Fitting an antibody to an anti-sigma factor antagonist

The surface this antibody covers is largely helical, with a patch of leucine and valine side chains bordered by lysines and arginines. It belongs to an anti-sigma factor antagonist from Micrococcales, and the binder is an Fv made of a VH and a VL domain.

Target sequence: MNLDVSTREVGDVTVVAIAGEVDVFSAPALRDEMNRVIAEGRTRLVADLTDVPFLDSTGLGVLVGRLKAVRQQQGELRLVIASDRLLRNFSITGLDKVFRIYPTADKALADLS

Starting design: VH: QVQLVQSGGGLVKPGGSLRLSCAASGFDFGYTWFSWIRQAPGKGLEWVSDINSFGDSTEYADFVKGRLTISRDNVKNSMYLHMNSLRVEDTAVYYCARVDIFHLVWGQGTLVTVSA VL: EIVMTQSPGTLSLSPGETATLSCRASQMAIFNILAWYQQRRGQAPRLLIYGVSDRDTDTPDRFRGSGSGTDFILTISRLEPEDFAVYYCQYLLGGRLTFGQGTKLEIK

The predicted pose of the binder on its target:
């Protein structure tokens, strides 16, 4: 089915909520929405992956690219991941060492404020 | 600003034990991975161990498994390397490091000398 | 097992010259998460370049990182006396932090 990407603002933080599978077919939609947010000057980001059942290497590549983009603008990108299966994908690649990962959006937002 | 301040170390005989400490300030300690890296005299950098943000997942290099234990205390914002059954070849400067985006942030290093 | 190999082991040059340091991964680098560190004698390693090509805040622009796939290069233009040190590449591959063995840049 389709990937759903939406945003909400919490102070100066933008939460990008993602629902659905992220793969080579759907990853451009995630990239494009995150690019739009960054182009608007919103560089304190939380990507909420709570409703993402699957994320392949293309999806991981989008997240790495967006992390680099915000860091170049002195911003931050934090992830929300609740499922052990999705955390495994990050662990296998070592990306769990690269990203700041939180179990809930509330915890990610608390650390940013 | 981020600071990692190390303590512990010193001279110990083979078979002995030490605990190295690394205290952190200036960042969100509880959601950050940490590593220990060592450097024997005149040698290159060598990864020793990692610990995840909650302390419930650890990894070790093959050469040190069973003798070294990494731990962290998120209340004290500190990380430790518990060293047992030390050998002469464990002589090195030991660095703690925060794993930051795409790179490491290094402590100042602590010398461990294992000598009869 | 993933190995990072640096070449040359030692590079002897004079101030004002250009140094080219190579770092090669034994497997394809899927994500460009490669850093370069400078270590002067008696000091902790210092970050120069992250993400293959991005300079750290205090890194002079004569330091340039490049590369992709398995091959990465650090170029140091117009060498200054303080640039003569040991350089390490570092990569995150297969879930482990991996260092090259170092390149010693020494004054001729």
């Amino acid at each position: 089915m389709n990937l759903d990407v939406s945003t909400r603002e919490v102070g100066d933080v933008t939460v990008v909520a993602i629902a659905g599978e992220v793969d080579v077919f759907s990853a451009p939609a995630l990239r494009d929405e995150m690019n739009r947010v960054i182009a608007e000057g919103r560089t304190r980001l939380v990507a909420d992956l709570t409703d993402v059942p699957f994320l392949d290497s293309t999806g991981l590549g989008v997240l790495v690219g967006r992390l680099k983009a915000v860091r170049q603008q002195q911003g931050e990108l934090r992830l929300v991941i609740a499922s052990d299966r999705l955390l495994r994908n990050f662990s296998i690649t070592g990306l769990d060492k690269v990203f700041r990962i939180y179990p809930t959006a509330d915890k990610a937002l608390a650390d940013l404020s | 600003q981020v600071q990692l301040v190390q303590s512990g170390g010193g001279l110990v005989k083979p078979g002995g034990s030490l605990r190295l400490s690394c205290a952190a300030s200036g960042f969100d300690f509880g959601y950050t991975w940490f590593s220990w890296i060592r450097q024997a005299p005149g040698k290159g950098l060598e990864w020793v161990s990692d610990i995840n943000s909650f302390g419930d997942s650890t990894e070790y290099a093959d050469f040190v498994k069973g003798r070294l234990t990494i731990s962290r205390d998120n209340v004290k914002n500190s990380m430790y390397l518990h060293m047992n059954s030390l050998r002469v070849e464990d002589t090195a400067v030991y660095y703690c490091a925060r794993v930051d985006i795409f790179h490491l942030v290094w402590g100042q290093g602590t010398l461990v000398t294992v000598s009869a | 097992e993933i190995v990072m190999t640096q070449s040359p082991g030692t590079l002897s040059l004079s101030p004002g010259e250009t140094a080219t340091l190579s770092c090669r991964a034994s497997q394809m680098a899927i994500f460009n998460i490669l850093a370069w560190y400078q270590q002067r004698r008696g000091q902790a390693p210092r970050l120069l370049i992250y993400g293959v090509s991005d300079r750290d805040t205090d890194t002079p622009d004569r330091f340039r990182g490049s590369g992709s796939g398995t091959d990465f290069i650090l170029t140091i233009s117009r060498l200054e006396p303080e640039d003569f040190a040991v350089y390490y590449c570092q990569y995150l591959l297969g879930g482990r932090l991996t260092f090259g063995q170092g390149t010693k840049l020494e004054i001729k």

All structures and effects on binding described here were computed, and none has been tested experimentally. Numbering runs sequentially along each chain. Binder residues carry a VH or VL label, and unlabelled residues belong to the target.

In the starting model, VH F102 and VL F31 rested on the hydrophobic patch around V64. VH W33, VH D50 and VH E59 gathered around K97, while VH D100 paired with R100 and VL D54 with K68. Each variant was built on the best design so far, called the reference, and compared with it.

1. Changing Y to L at VH position 31 and G to W at VL position 94 gave a variant predicted to match the reference. The leucine lay against R100, whereas the tyrosine had lain against Y102. The tryptophan made a backbone-to-backbone hydrogen bond with T93, and VH D100 switched its salt bridge from R100 to R71. These trades apparently evened out, and neither change was kept.

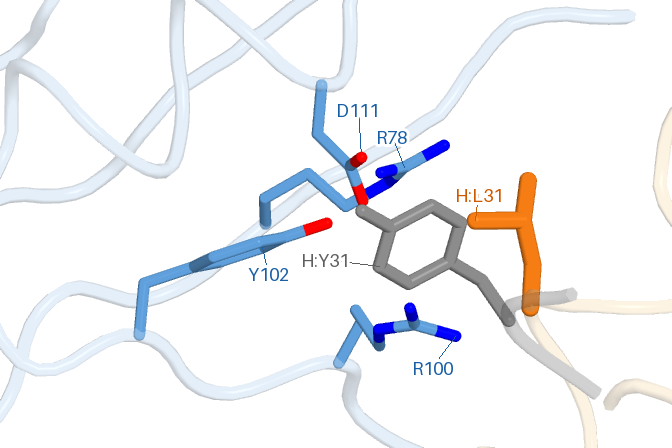
Y to L at VH position 31 near R100 and Y102, with the old binder laid onto the new pose, the old side chain gray, the new one orange and target residues blue. Here and below, any dashes link polar atoms that lie close in one sampled model; the text counts only contacts that most of the models share.

2. Against the target, the variant with D to Q at VH position 100 and D to H at VL position 54 was predicted to perform on par with the reference. The aspartates had formed salt bridges with R100 and K68, and neither replacement made a steady contact. The binder also took a different pose, so the tie says little about what those bridges were worth in the original one. The reference stayed.

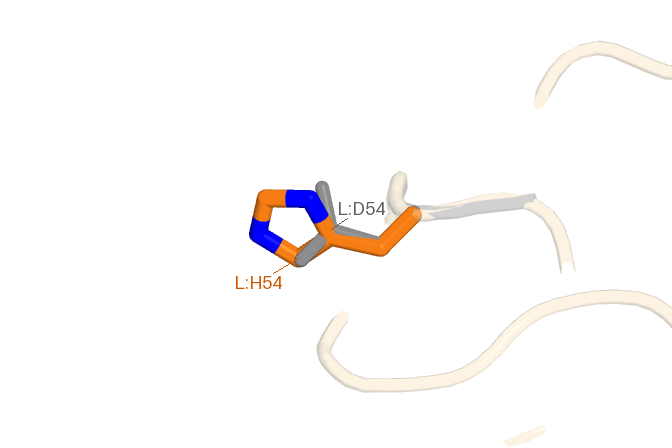
D to H at VL position 54, with the old binder laid onto the new pose and no target residue close enough to draw.

3. D to G at VH position 50 made for a likely poorer binder, according to the prediction. The aspartate, in CDR-H2, had leaned on K97 and paired with its positive charge. Glycine offers no side chain for either job, and the variant had no reliable pose. This lone change, which was dropped, suggests that an acid here helps locate the binder.

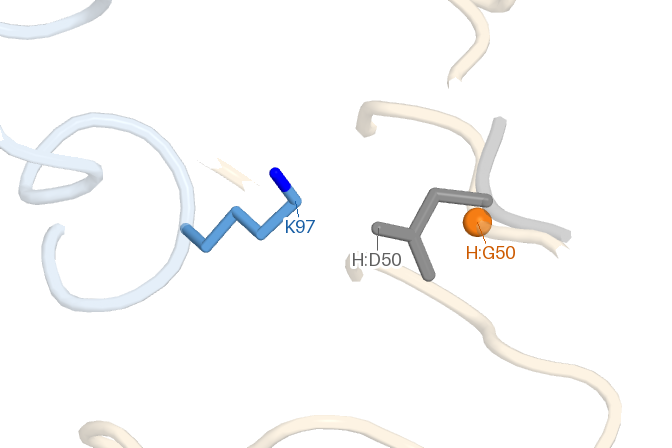
D to G at VH position 50 beside K97, with the variant laid onto the earlier design's pose.

4. With T to V at VH position 32 and D to Y at VH position 50, the variant was predicted to underperform the reference. The threonine had touched R100, but no dependable pose emerged to show what the new residues did. Tyrosine, like glycine, removes a negative partner for K97, which is a plausible cause, though the valine may have contributed. Both were discarded.

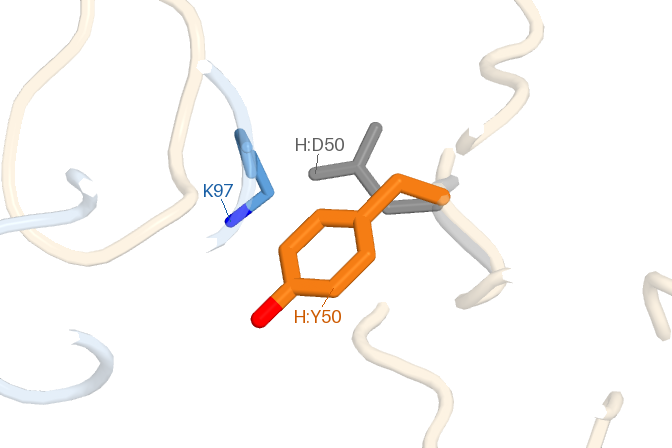
D to Y at VH position 50 beside K97, with the variant laid onto the earlier design's pose.

5. The variant carrying D to E at VL position 54 and L to S at VL position 92 was expected to perform worse than the reference. The aspartate had bonded to K68 and Q72, and the leucine had lain against K97. Glutamate keeps the charge but reaches farther, while serine gives up hydrophobic surface. With the pose uncertain, the cost could not be assigned to either, and the pair was set aside.

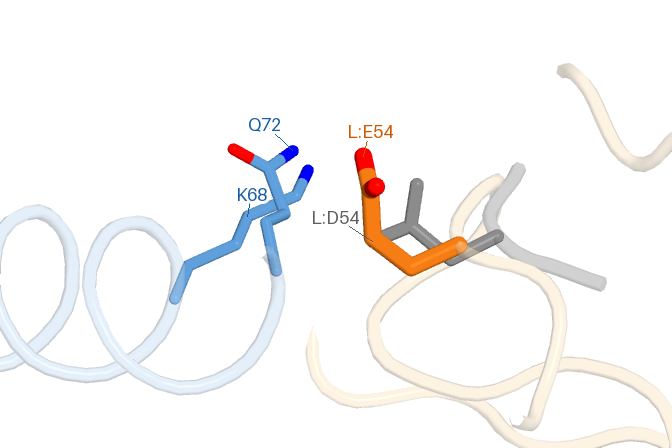
D to E at VL position 54, shown with K68 and Q72.

6. I to P at VH position 101, with G to N at VL position 95, produced a far better binder in the prediction. The proline kept the isoleucine's contact with L67 but left R71, which gained a salt bridge with VL D56. The asparagine preserved the glycine's backbone hydrogen bond to K97. Proline may have stiffened CDR-H3 or made room around R71, but neither change was tried alone. This variant became the reference.

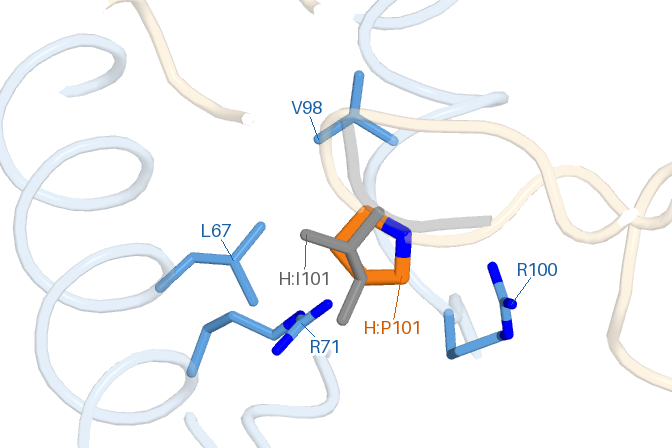
I to P at VH position 101, shown with L67, R71, V98 and R100.

7. Changing I to P at VL position 33 and L to V at VL position 93 left the variant below the reference in predicted binding. The isoleucine had packed against V98 and the leucine against L95, and neither smaller replacement held a steady contact. Thinner coverage of the hydrophobic patch may explain the drop, although the two effects could not be separated. Neither change was retained.

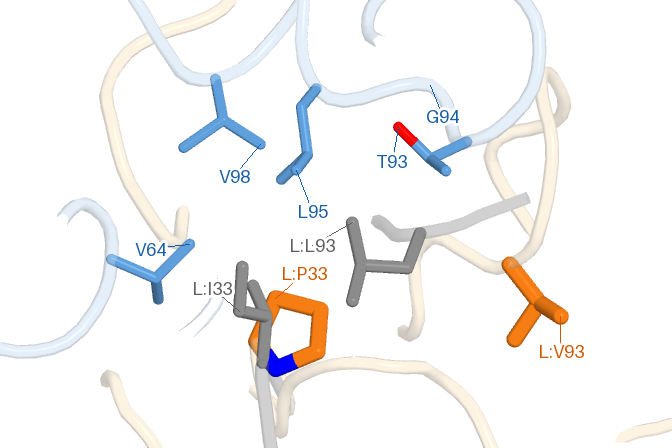
I to P at VL position 33 and L to V at VL position 93, shown with V64, L95 and V98.

8. Against the target, E to N at VH position 59 plus Y to T at VL position 50 was predicted to do worse than the reference. The neutral asparagine only grazed K97, where glutamate had made a salt bridge. The framework tyrosine had supported R71, and threonine lost that contact. R71 also lost its bonds to VH H103 and VL D56, pairing with VH D100 instead. Either disturbed site could account for the result, and the reference stood.

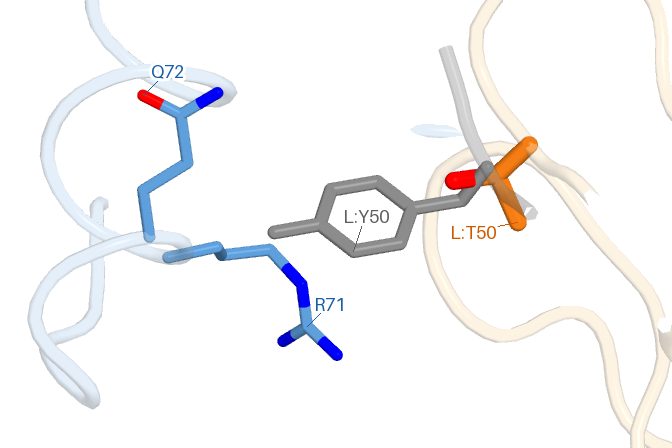
Y to T at VL position 50, shown with R71 and Q72.

9. L to I at VL position 93 gave a binder modelled as roughly equal to the reference. Leucine had packed against L95, while isoleucine only brushed T93 and L95. Close packing by this CDR-L3 side chain therefore seemed to matter little. The change was not adopted.

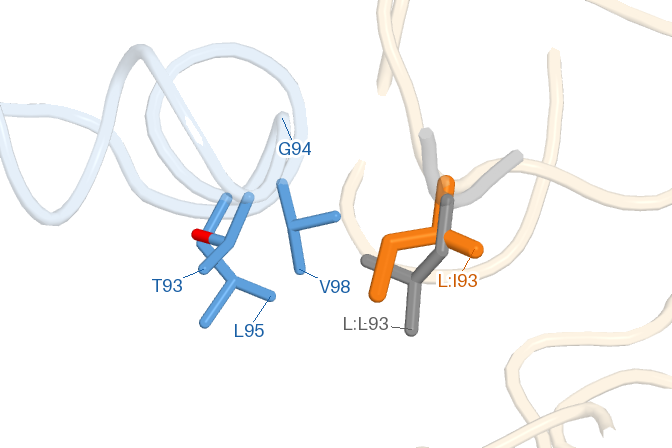
L to I at VL position 93, shown with T93 and L95.

10. The combination of V to I at VH position 99 and F to L at VL position 31 was predicted to fall far short of the reference. Isoleucine lay against K97 just as valine had. The phenylalanine, however, had spanned L60, G61, V64 and L95, and leucine reached only L95. The bridge from VL D56 to R71 also disappeared. Losing the broad ring is the likelier cause, though it was not isolated, and both changes were dropped.

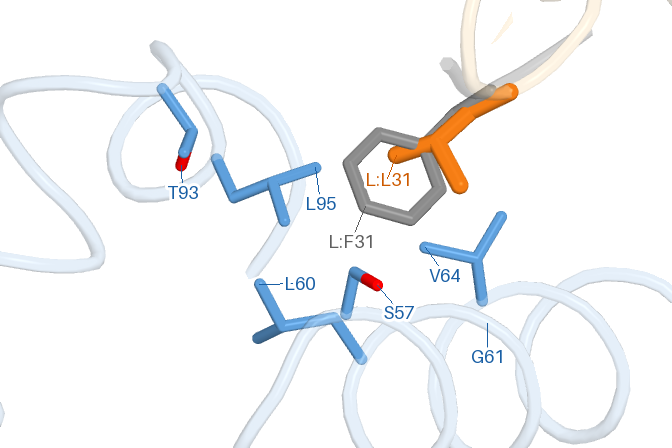
F to L at VL position 31, shown with L60, G61, V64 and L95.

11. The variant with W to Y at VH position 33 was predicted to perform worse than the reference. Tryptophan had packed against D96 and K97 and hydrogen-bonded to the backbone of D96. Tyrosine touched the same residues and also bonded to D96, so the contacts alone do not explain the loss. The larger indole may simply fit better, and it stayed.

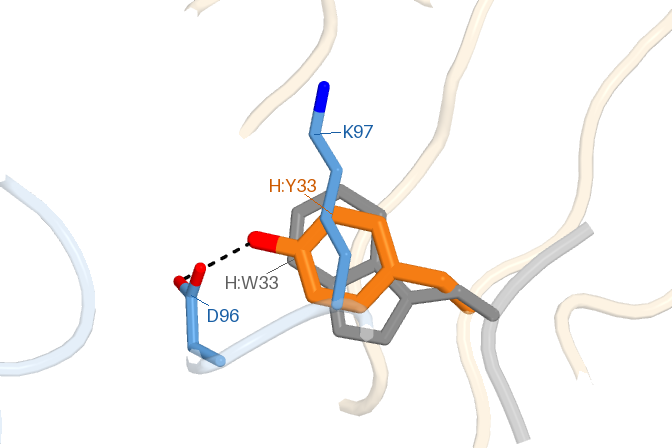
W to Y at VH position 33, shown with D96 and K97.

12. D to V at VH position 28, together with F to L at VH position 102, yielded a likely poorer binder in the model. Valine removed a negative charge from beside D111, which should be favorable in principle. But leucine kept only L67 and K68, losing the phenylalanine's contact with V64, and VL D54 lost its bridge to K68. Those losses may have outweighed any relief, and neither change was kept.

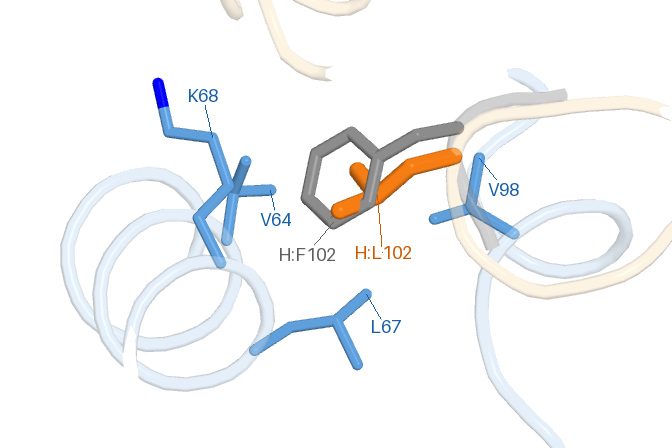
F to L at VH position 102, shown with V64, L67 and K68.

13. Changing T to D at VH position 32 put predicted binding below that of the reference. The aspartate turned a packing contact with R100 into a salt bridge. Meanwhile VH D100 moved from R100 to R71, and R71 lost its contacts with VH H103 and VL Y50. The new bridge seems to have displaced an existing one and unsettled its surroundings, so threonine remained.

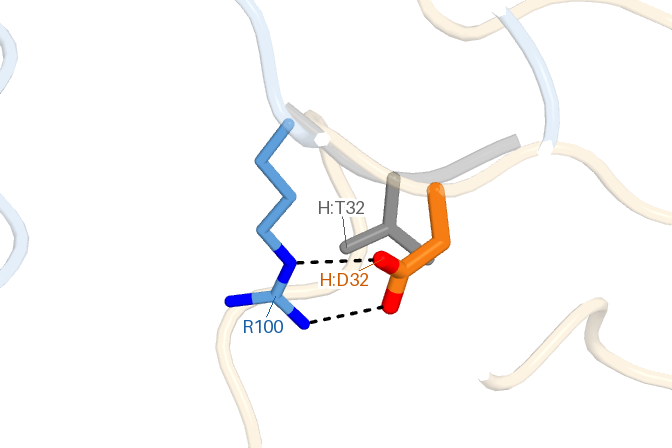
T to D at VH position 32, shown with R100.

14. Against the target, the variant with L to Y at VL position 93 was predicted to perform better than the reference. The tyrosine made no steady contact, giving up the leucine's packing on L95, and VL F31 slipped off V64. Elsewhere, VL G94 gained a backbone hydrogen bond with the target's G94, VL T57 bonded to Q74, and VH Y31 met P103. The benefit was presumably indirect, perhaps through loop shape. This variant became the reference.

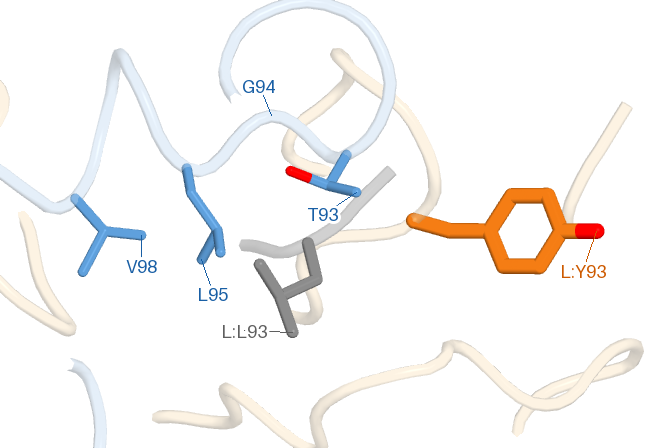
L to Y at VL position 93, shown with T93, G94, L95 and V98.

15. S to D at VL position 53, with D to G at VL position 54, made a likely better binder by prediction. The serine had scarcely reached K68, and the new aspartate took over the salt bridge from its neighbor. Glycine gave up the old contacts with K68 and Q72, but VL Y50 gained a hydrogen bond to the backbone of Q72, and VL F31 returned to V64. Shifting the acid along CDR-L2 may have let the domain sit more comfortably. Both changes were kept.

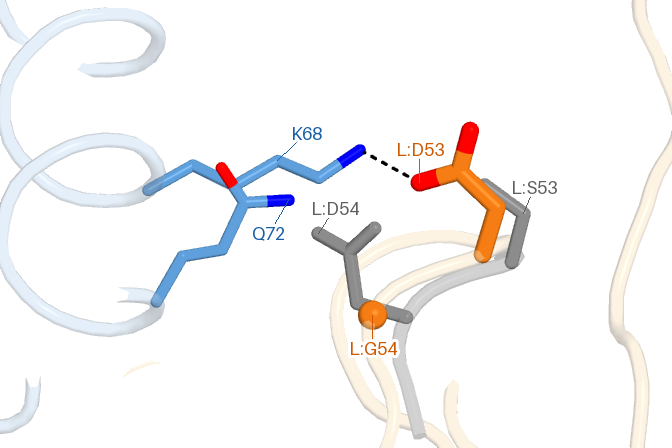
S to D at VL position 53 and D to G at VL position 54, shown with K68 and Q72.

That last variant was the best overall, combining the changes from variants 6, 14 and 15. It was predicted to bind far better than the starting design, with a confidently modelled interface.

Final design: VH: QVQLVQSGGGLVKPGGSLRLSCAASGFDFGYTWFSWIRQAPGKGLEWVSDINSFGDSTEYADFVKGRLTISRDNVKNSMYLHMNSLRVEDTAVYYCARVDPFHLVWGQGTLVTVSA VL: EIVMTQSPGTLSLSPGETATLSCRASQMAIFNILAWYQQRRGQAPRLLIYGVDGRDTDTPDRFRGSGSGTDFILTISRLEPEDFAVYYCQYLYGNRLTFGQGTKLEIK

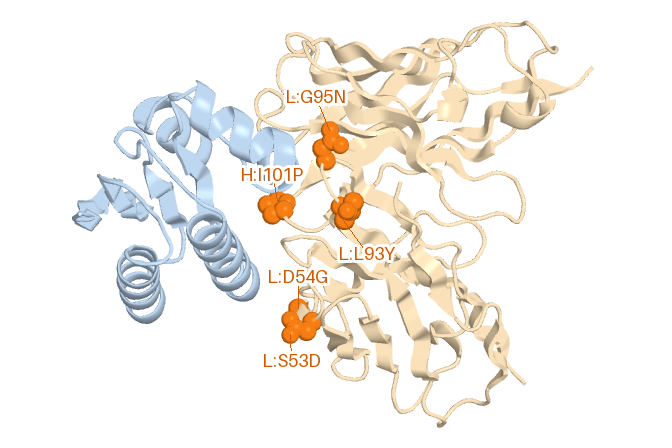
The final complex, with the target pale blue, the binder pale orange and the side chains that differ from the start shown as orange spheres.

For this target, the predictions favor broad hydrophobic coverage of L60, V64, L67, L95 and V98, supplied by VL F31, VH F102 and VL I33. Around K97 they favor the large ring of VH W33 and the acids VH D50 and VH E59, with the clearest evidence for the first two. The other basic residues each found an acidic partner: K68 with VL D53 next to VL G54, R100 with VH D100, and R71 with VL D56, supported by VL Y50 and VH H103. VH P101 and VL N95 were favored as a pair, and VL Y93 helped without a steady contact of its own.

The same predictions argue against shrinking the interface aromatics, removing the acids around K97, or crowding R100 with another acid at VH position 32. A new salt bridge is best judged along with the contacts it displaces.